A binder for this site on the phage antitermination protein Q from Edwardsiella faced a mixed chemical problem. The target's helices displayed leucine, valine and tryptophan side chains close to several arginines, so a partner had to cover greasy surface while accommodating charged groups that are costly to take out of water.

The target sequence was: MFYPDCMAKADGSDLKLRTLDRVWLQGRLRMWGRWALVRRNQGAAGILSKLICDPTISKAALQRAKRAMTRSGITSEELQAIFDCIKGDRAASSLLFLSDDEGVMIDSVIARVLGAGQLNIVKEHYCHRKSCYQIAVERHEKDPSACLRTYQNRVNAWLSSAEFALFKPLRDALKKDS

The starting design, a helical minibinder of 74 residues, was: SEVEYTKGAAYNLIEQAIEDGLSEEKVKEKSREILEELKEDGYDDLYDIFKEVLDNAFERIVFIRKAIEFFKKQ

Backbone model:
């Protein structure tokens, strides 16, 4: 017995996810955004994941990994929060951070399913941590041909449509690993 | 698993609350919606799991957020 199908209702009028499904999906995308920052340094991404998950690693190896990640543009606060969370509570860490396998899987689903416009909004919101309002303000400043409220509605609709499109492919991909 | 899915949703709701500045009333509203959805579908065991994990997740996510904010000021 699994959660209800949220892709469409019988009359086809409601394209919204149920609250449980939307919260779960948004959480996975938030975790993906954190993971993607680490992945930009491909040489360090595998080392970082192992380093974070292995409390026996030497202090020297940890300092080398920290320097490498800092040079790659990972912010110091993101790095510290990752280390503190994982070292302090490994059970909670698995609910807040992706493994490399999960990260690669989510990344491939996003790339396969989304068009360029949807992908841009998802990256702005989840990877760069911009609110939909902030995204709308920036788009309005670039092209004031429509009012700010129109841009807010467009950004919200595009983000919602992207999340709706991602839900089933992502749920199916992650079910294979459970 | 469905248990992991449900636990993840509880953690992510609290993380959204902290990151997006959701009021306590809004968090209660969203959690009520989720609990109703689980009850309507007959998932009484997942209902209990969601409620229990949600009650315990707050301190851990608040800790993560405080660590991030503290580090930003260094």

All structures and binding outcomes described here were computed, not measured.

In the starting model, the binder's first helix laid Y5 and A9 against target W24, while its E15, E19 and D20 paired with target arginines. The second helix covered target R18, T19, L20 and V23, and the third reached target D89 and L96. Each candidate was made from the best design so far and compared with it.

With K30→I, in the binder's second helix, the predicted grip on the target tightened. The lysine had sat near target R22, positive charge beside positive charge, whereas isoleucine only grazed target T19 and V23. Relief of repulsion was therefore a likelier cause than new packing. The binder also shifted, adding hydrogen bonds from its N12 to the backbone of target W24 and from its E37 to target T19. The mutation was carried forward.

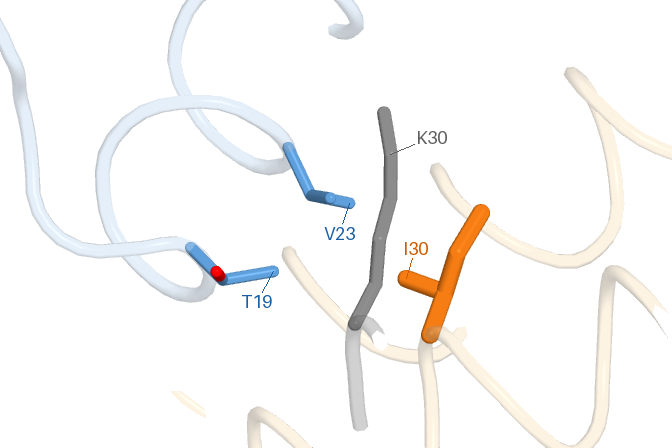
K30→I is shown with the old side chain in gray, the new one in orange, and target T19 and V23 in blue. These views use one predicted model apiece and draw its polar contacts as dashes; the text follows the consensus of the predictions, so the two can differ.

Against the best design so far, E37→L likely lost on binding, and by a wide margin. This second-helix glutamate had rested against target R18 and T19 and hydrogen-bonded to the backbone of T19 and L20. A carboxylate can accept hydrogen bonds from the exposed amides at the start of a helix, which a leucine side chain cannot do. That probably mattered, although the candidate could not be placed reliably on the target. It was discarded.

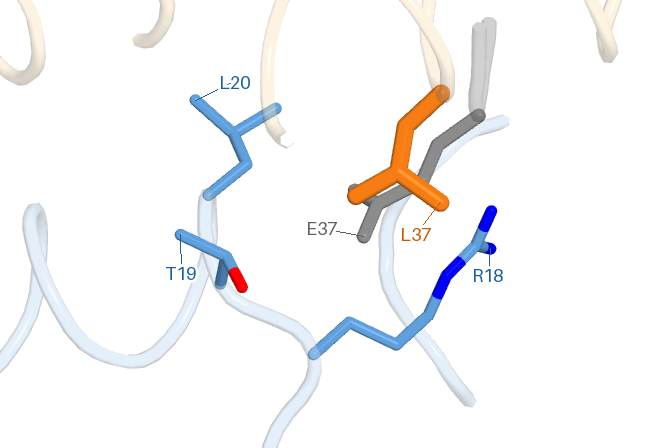
E37→L is shown with target R18, T19 and L20.

The next candidate, Q16→Y + E37→F, was predicted to be a far looser binder and was dropped. On the first helix, tyrosine traded a hydrogen bond to target Q26 for contact with target R30. Phenylalanine lay against target R18 and L20 without the glutamate's hydrogen bonds, and in the shifted complex binder D41 lost its salt bridge to R18. Neither mutation could be blamed alone, but the result fitted the idea that packing was no substitute for the polar bonds of E37.

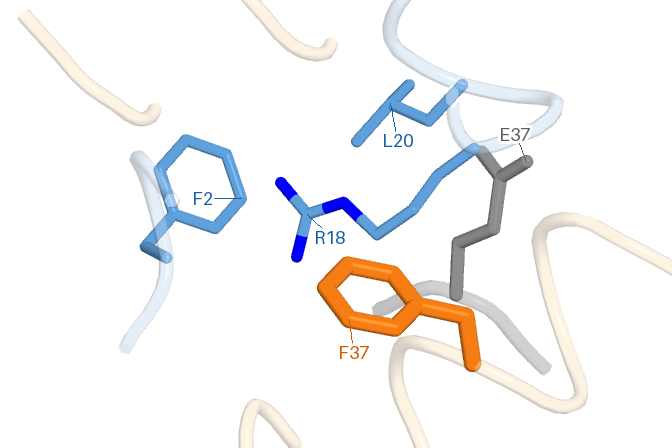
E37→F is shown with target F2, R18 and L20, the old binder superposed on the new pose.

For this binder, E2→Y + L46→R was computed to be binding-neutral and was not kept. Binder E2 in the first helix and L46 in the third had both touched target F2, and neither replacement made a lasting contact. Binder Y5 also parted from target R171. The contacts with the target's N-terminus thus appeared to be worth little.

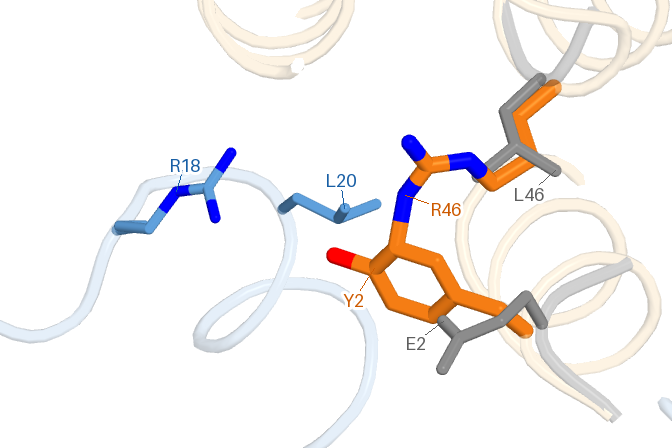
E2→Y + L46→R is shown with target R18 and L20, the old binder superposed on the new pose.

With F63→Y, the modelled complex stayed about as strong as before. This third-helix phenylalanine had lacked a consistent partner, and tyrosine leaned on target A81. Touching so small a side chain apparently added little, and F63 stayed.

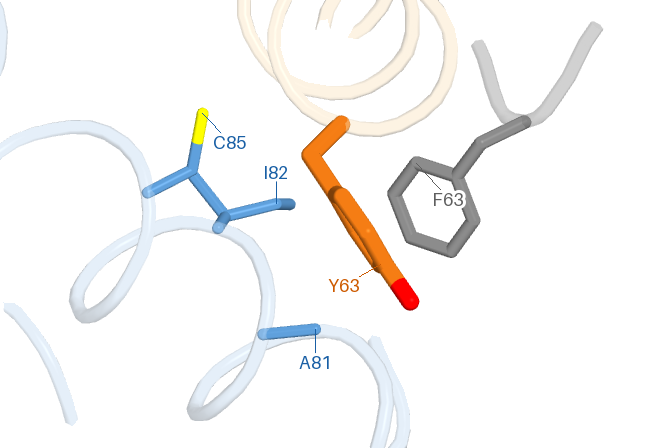
F63→Y is shown with target A81, I82 and C85, the old binder superposed on the new pose.

Predicted binding after E19→W remained comparable. The first-helix glutamate had formed salt bridges with target R30, R34 and R129, while tryptophan settled against target L48 and L96. Binder D20 picked up a bridge to R129, and binder Q16 lost its hydrogen bond to target Q26. Nonpolar contact and the neighbouring acid may have offset the losses. The mutation was not adopted.

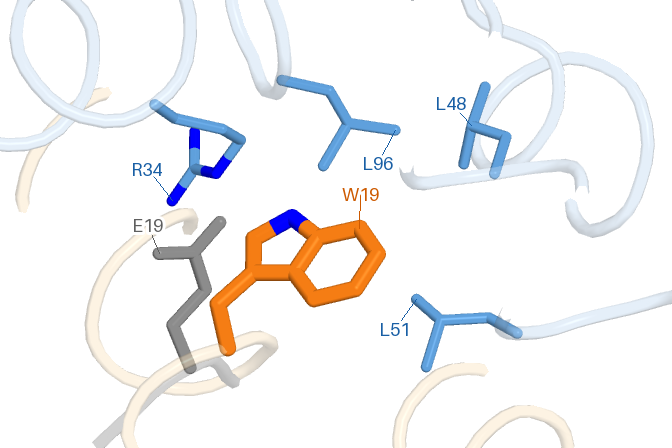
E19→W is shown with target R34, L48, L51 and L96, the old binder superposed on the new pose.

The computed grip of the A9→L candidate tightened. Leucine met the same target residues as the first-helix alanine had, L20 and W24, but plausibly covered that hydrophobic patch more fully. The binder moved as well, bringing its E37 and L38 against target L20 and its E15 against target R30. In exchange, binder Y5 gave up contact with target L20 and R171 and its hydrogen bond to target D21. The best design so far now carried K30→I + A9→L.

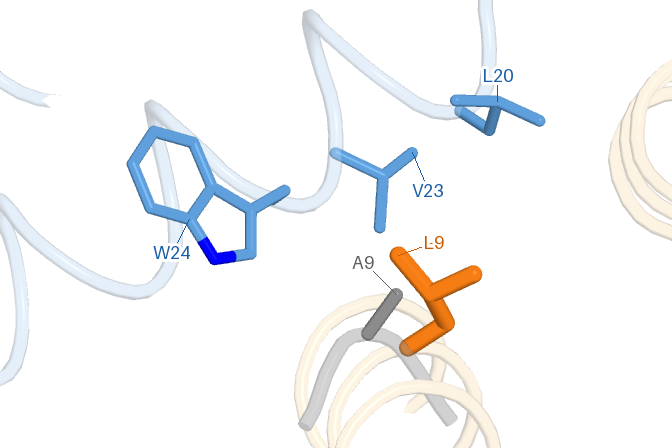
A9→L is shown with target L20, V23 and W24.

Against that design, N12→E + K72→R likely lost on binding and was set aside. In the first helix, N12 had lain against target V23 and G27, and glutamate kept only G27. Near the binder's C-terminus, K72 had brushed target L37 and R129, while arginine found no stable partner. The binder shifted, and its E40 lost a salt bridge to target R18. An unpaired charge at the interface may have been costly, though this candidate alone could not separate the mutations.

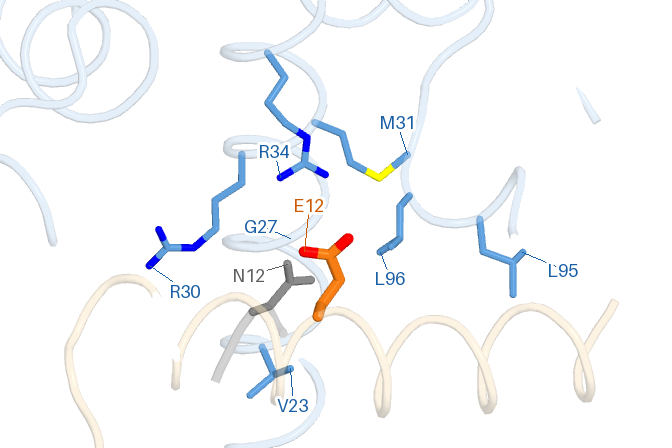
N12→E is shown with target residues including V23, G27, R30 and R34.

When N12→E was evaluated alone, the result was a far looser predicted binder than the best design so far, and it was rejected. Yet the glutamate retained contact with target V23 and G27 and added a salt bridge to target R30, so its own contacts did not explain the loss. The cost may have come from the accompanying shift, which separated binder Q16 from target R30 and binder E40 from target R18.

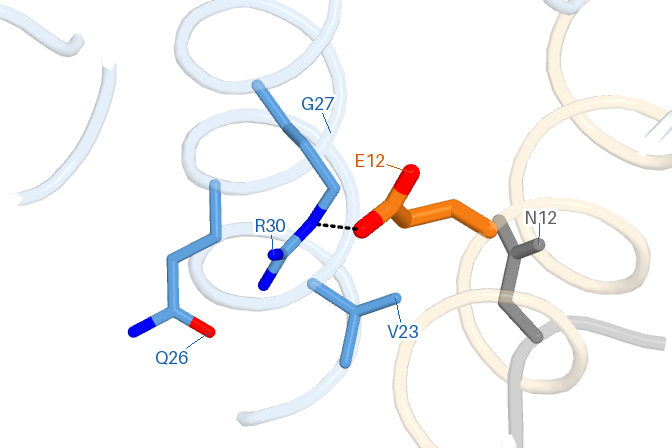
N12→E is shown with target V23, Q26, G27 and R30, the old binder superposed on the new pose.

For this binder, E37→L + F71→T was predicted to hinder binding severely and was not kept. It removed the glutamate's hydrogen bonds to the backbone of target T19 and L20, along with a third-helix ring that had rested on target A45. No trustworthy arrangement of the complex emerged. The part played by F71→T was unknown, since E37→L had already been very damaging by itself.

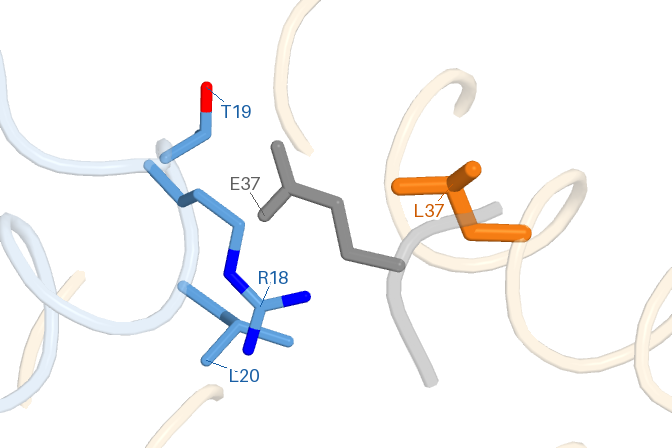
E37→L is shown with target R18, T19 and L20, the candidate superposed on the earlier design's pose.

Owing to L13→F, the modelled complex weakened greatly. The first-helix leucine had scarcely reached target V23. Phenylalanine made fuller contact with it, but the binder shifted and its N12 lost touch with that same valine. The larger ring may have disturbed the seating of the helix, although contacts were also gained elsewhere and the size of the loss was unexplained. L13 was retained.

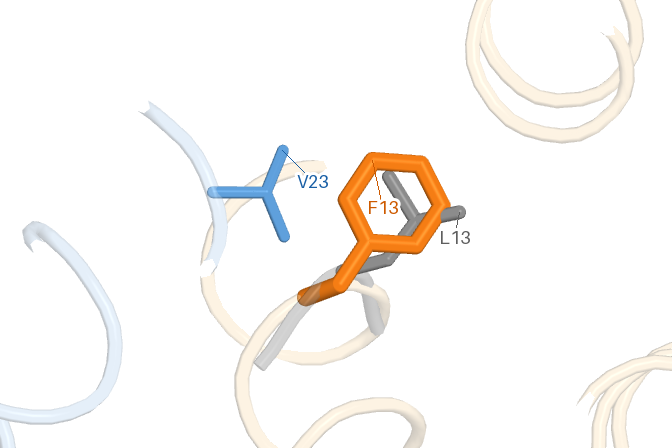
L13→F is shown with target V23.

Predicted binding after L9→A + N12→E improved. The restored alanine touched target V23 and W24, and E12 lay along target V23, Q26, G27 and R30, forming a salt bridge with the arginine. Binder Y5 regained target L20 and its hydrogen bond to target D21. This candidate became the best design so far.

The same glutamate had done much harm alongside L9, even with the salt bridge, while leucine had beaten alanine alongside N12. Positions 9 and 12 lay about a helical turn apart, and a reasonable inference was that the smaller residue let the helix settle where glutamate fitted well. The value of each residue depended on its neighbour.

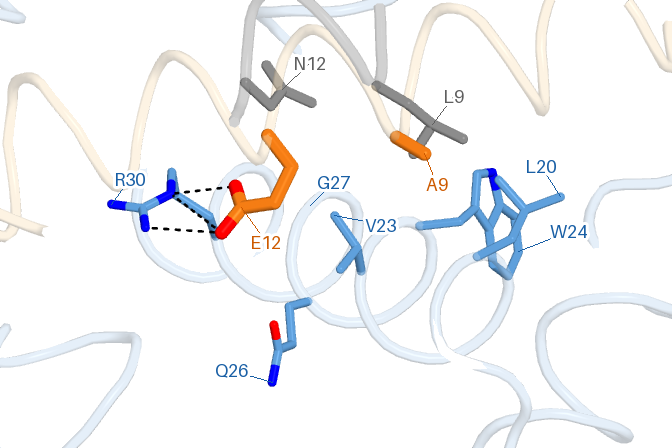
L9→A + N12→E is shown with target L20, V23, W24, Q26, G27 and R30, the old binder superposed on the new pose.

The expected grip of the E19→Y candidate neither tightened nor loosened. Salt bridges to target R30 and R129 gave way to contact with target E77 and a hydrogen bond to its backbone, while binder K66 lost its bridge to target E78. As with tryptophan here, one set of interactions seemed to replace another of similar worth, and E19 stayed.

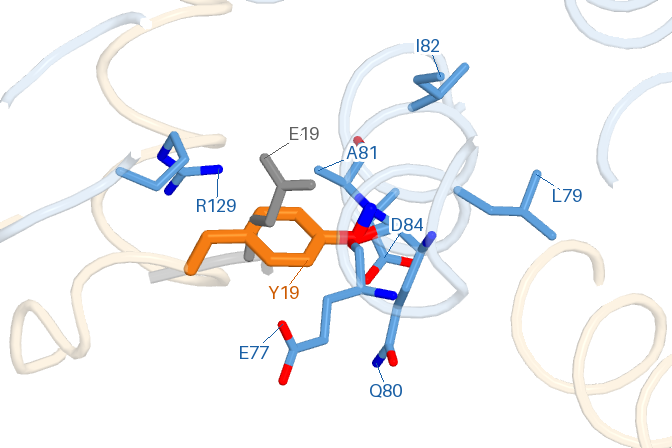
E19→Y is shown with target residues including E77, A81 and R129, the old binder superposed on the new pose.

Against the best design so far, E59→K likely tied on binding and was not adopted. Neither side chain at this third-helix position engaged the target consistently, which probably explained why a charge reversal was tolerated. Binder K66 and F70 lost their contacts with target E78 and S72, respectively, at no evident cost.

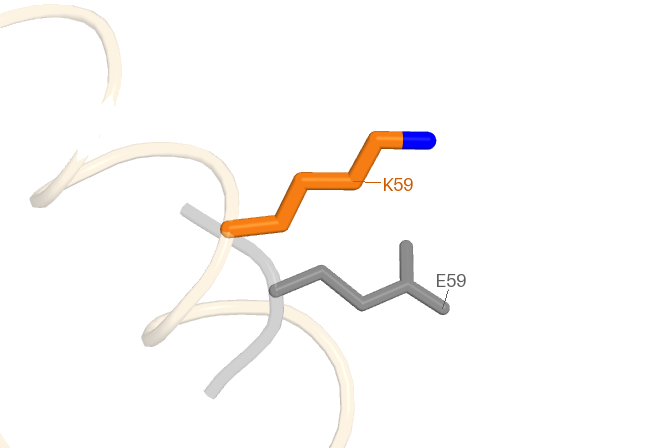
E59→K is shown with the old binder superposed on the new pose and no target residue near enough to draw.

The candidate K7→L + E29→K was predicted to be a far looser binder and was discarded. First-helix K7 had lain against target L95, a contact that leucine did not maintain, and second-helix position 29 had no regular partner before or after. The binder adopted a different pose altogether. The local contacts did not account for so large a change, and neither mutation was tested alone.

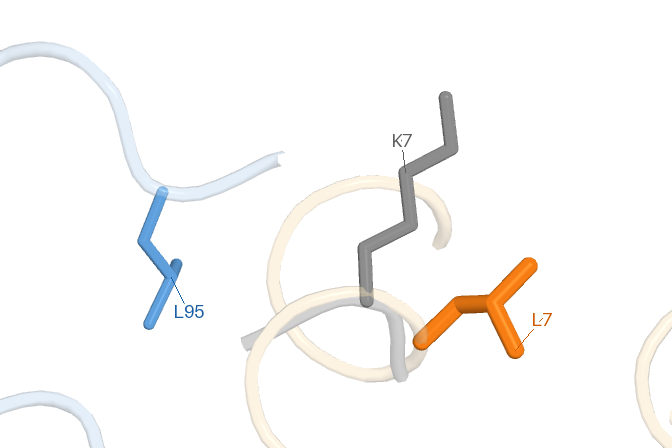
K7→L is shown with target L95.

The best design overall carried K30→I + N12→E, with position 9 back at alanine. It was predicted to bind far better than the starting design, and its interface was modelled with confidence.

Its sequence was: SEVEYTKGAAYELIEQAIEDGLSEEKVKEISREILEELKEDGYDDLYDIFKEVLDNAFERIVFIRKAIEFFKKQ

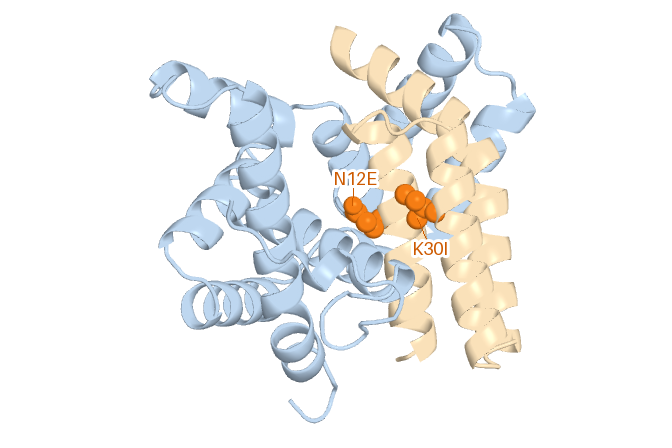
The final complex is shown with the target in pale blue, the binder in pale orange, and the side chains from K30→I + N12→E as orange spheres.

Taken together, the predictions favored a nonpolar centre bordered by acids. Binder Y5, A9, I34 and L38 covered the target patch of L20, V23 and W24, while binder K7 and Y11 met target L95. Glutamate was preferred at binder position 37, where it bonded to the backbone of target T19 and L20, and uncharged isoleucine was preferred to lysine at position 30, near target R22. Glutamate at binder position 12, facing target R30, was favored only with the small alanine at position 9. Binder E15, D20 and D41 paired with target arginines but were never varied, and positions 19, 59 and 63 tolerated the replacements tried without gain.

The predictions argued against a hydrophobic residue at binder position 37, a positive charge at 30, phenylalanine at 13, leucine at 9 together with glutamate at 12, and the combination K7→L + E29→K.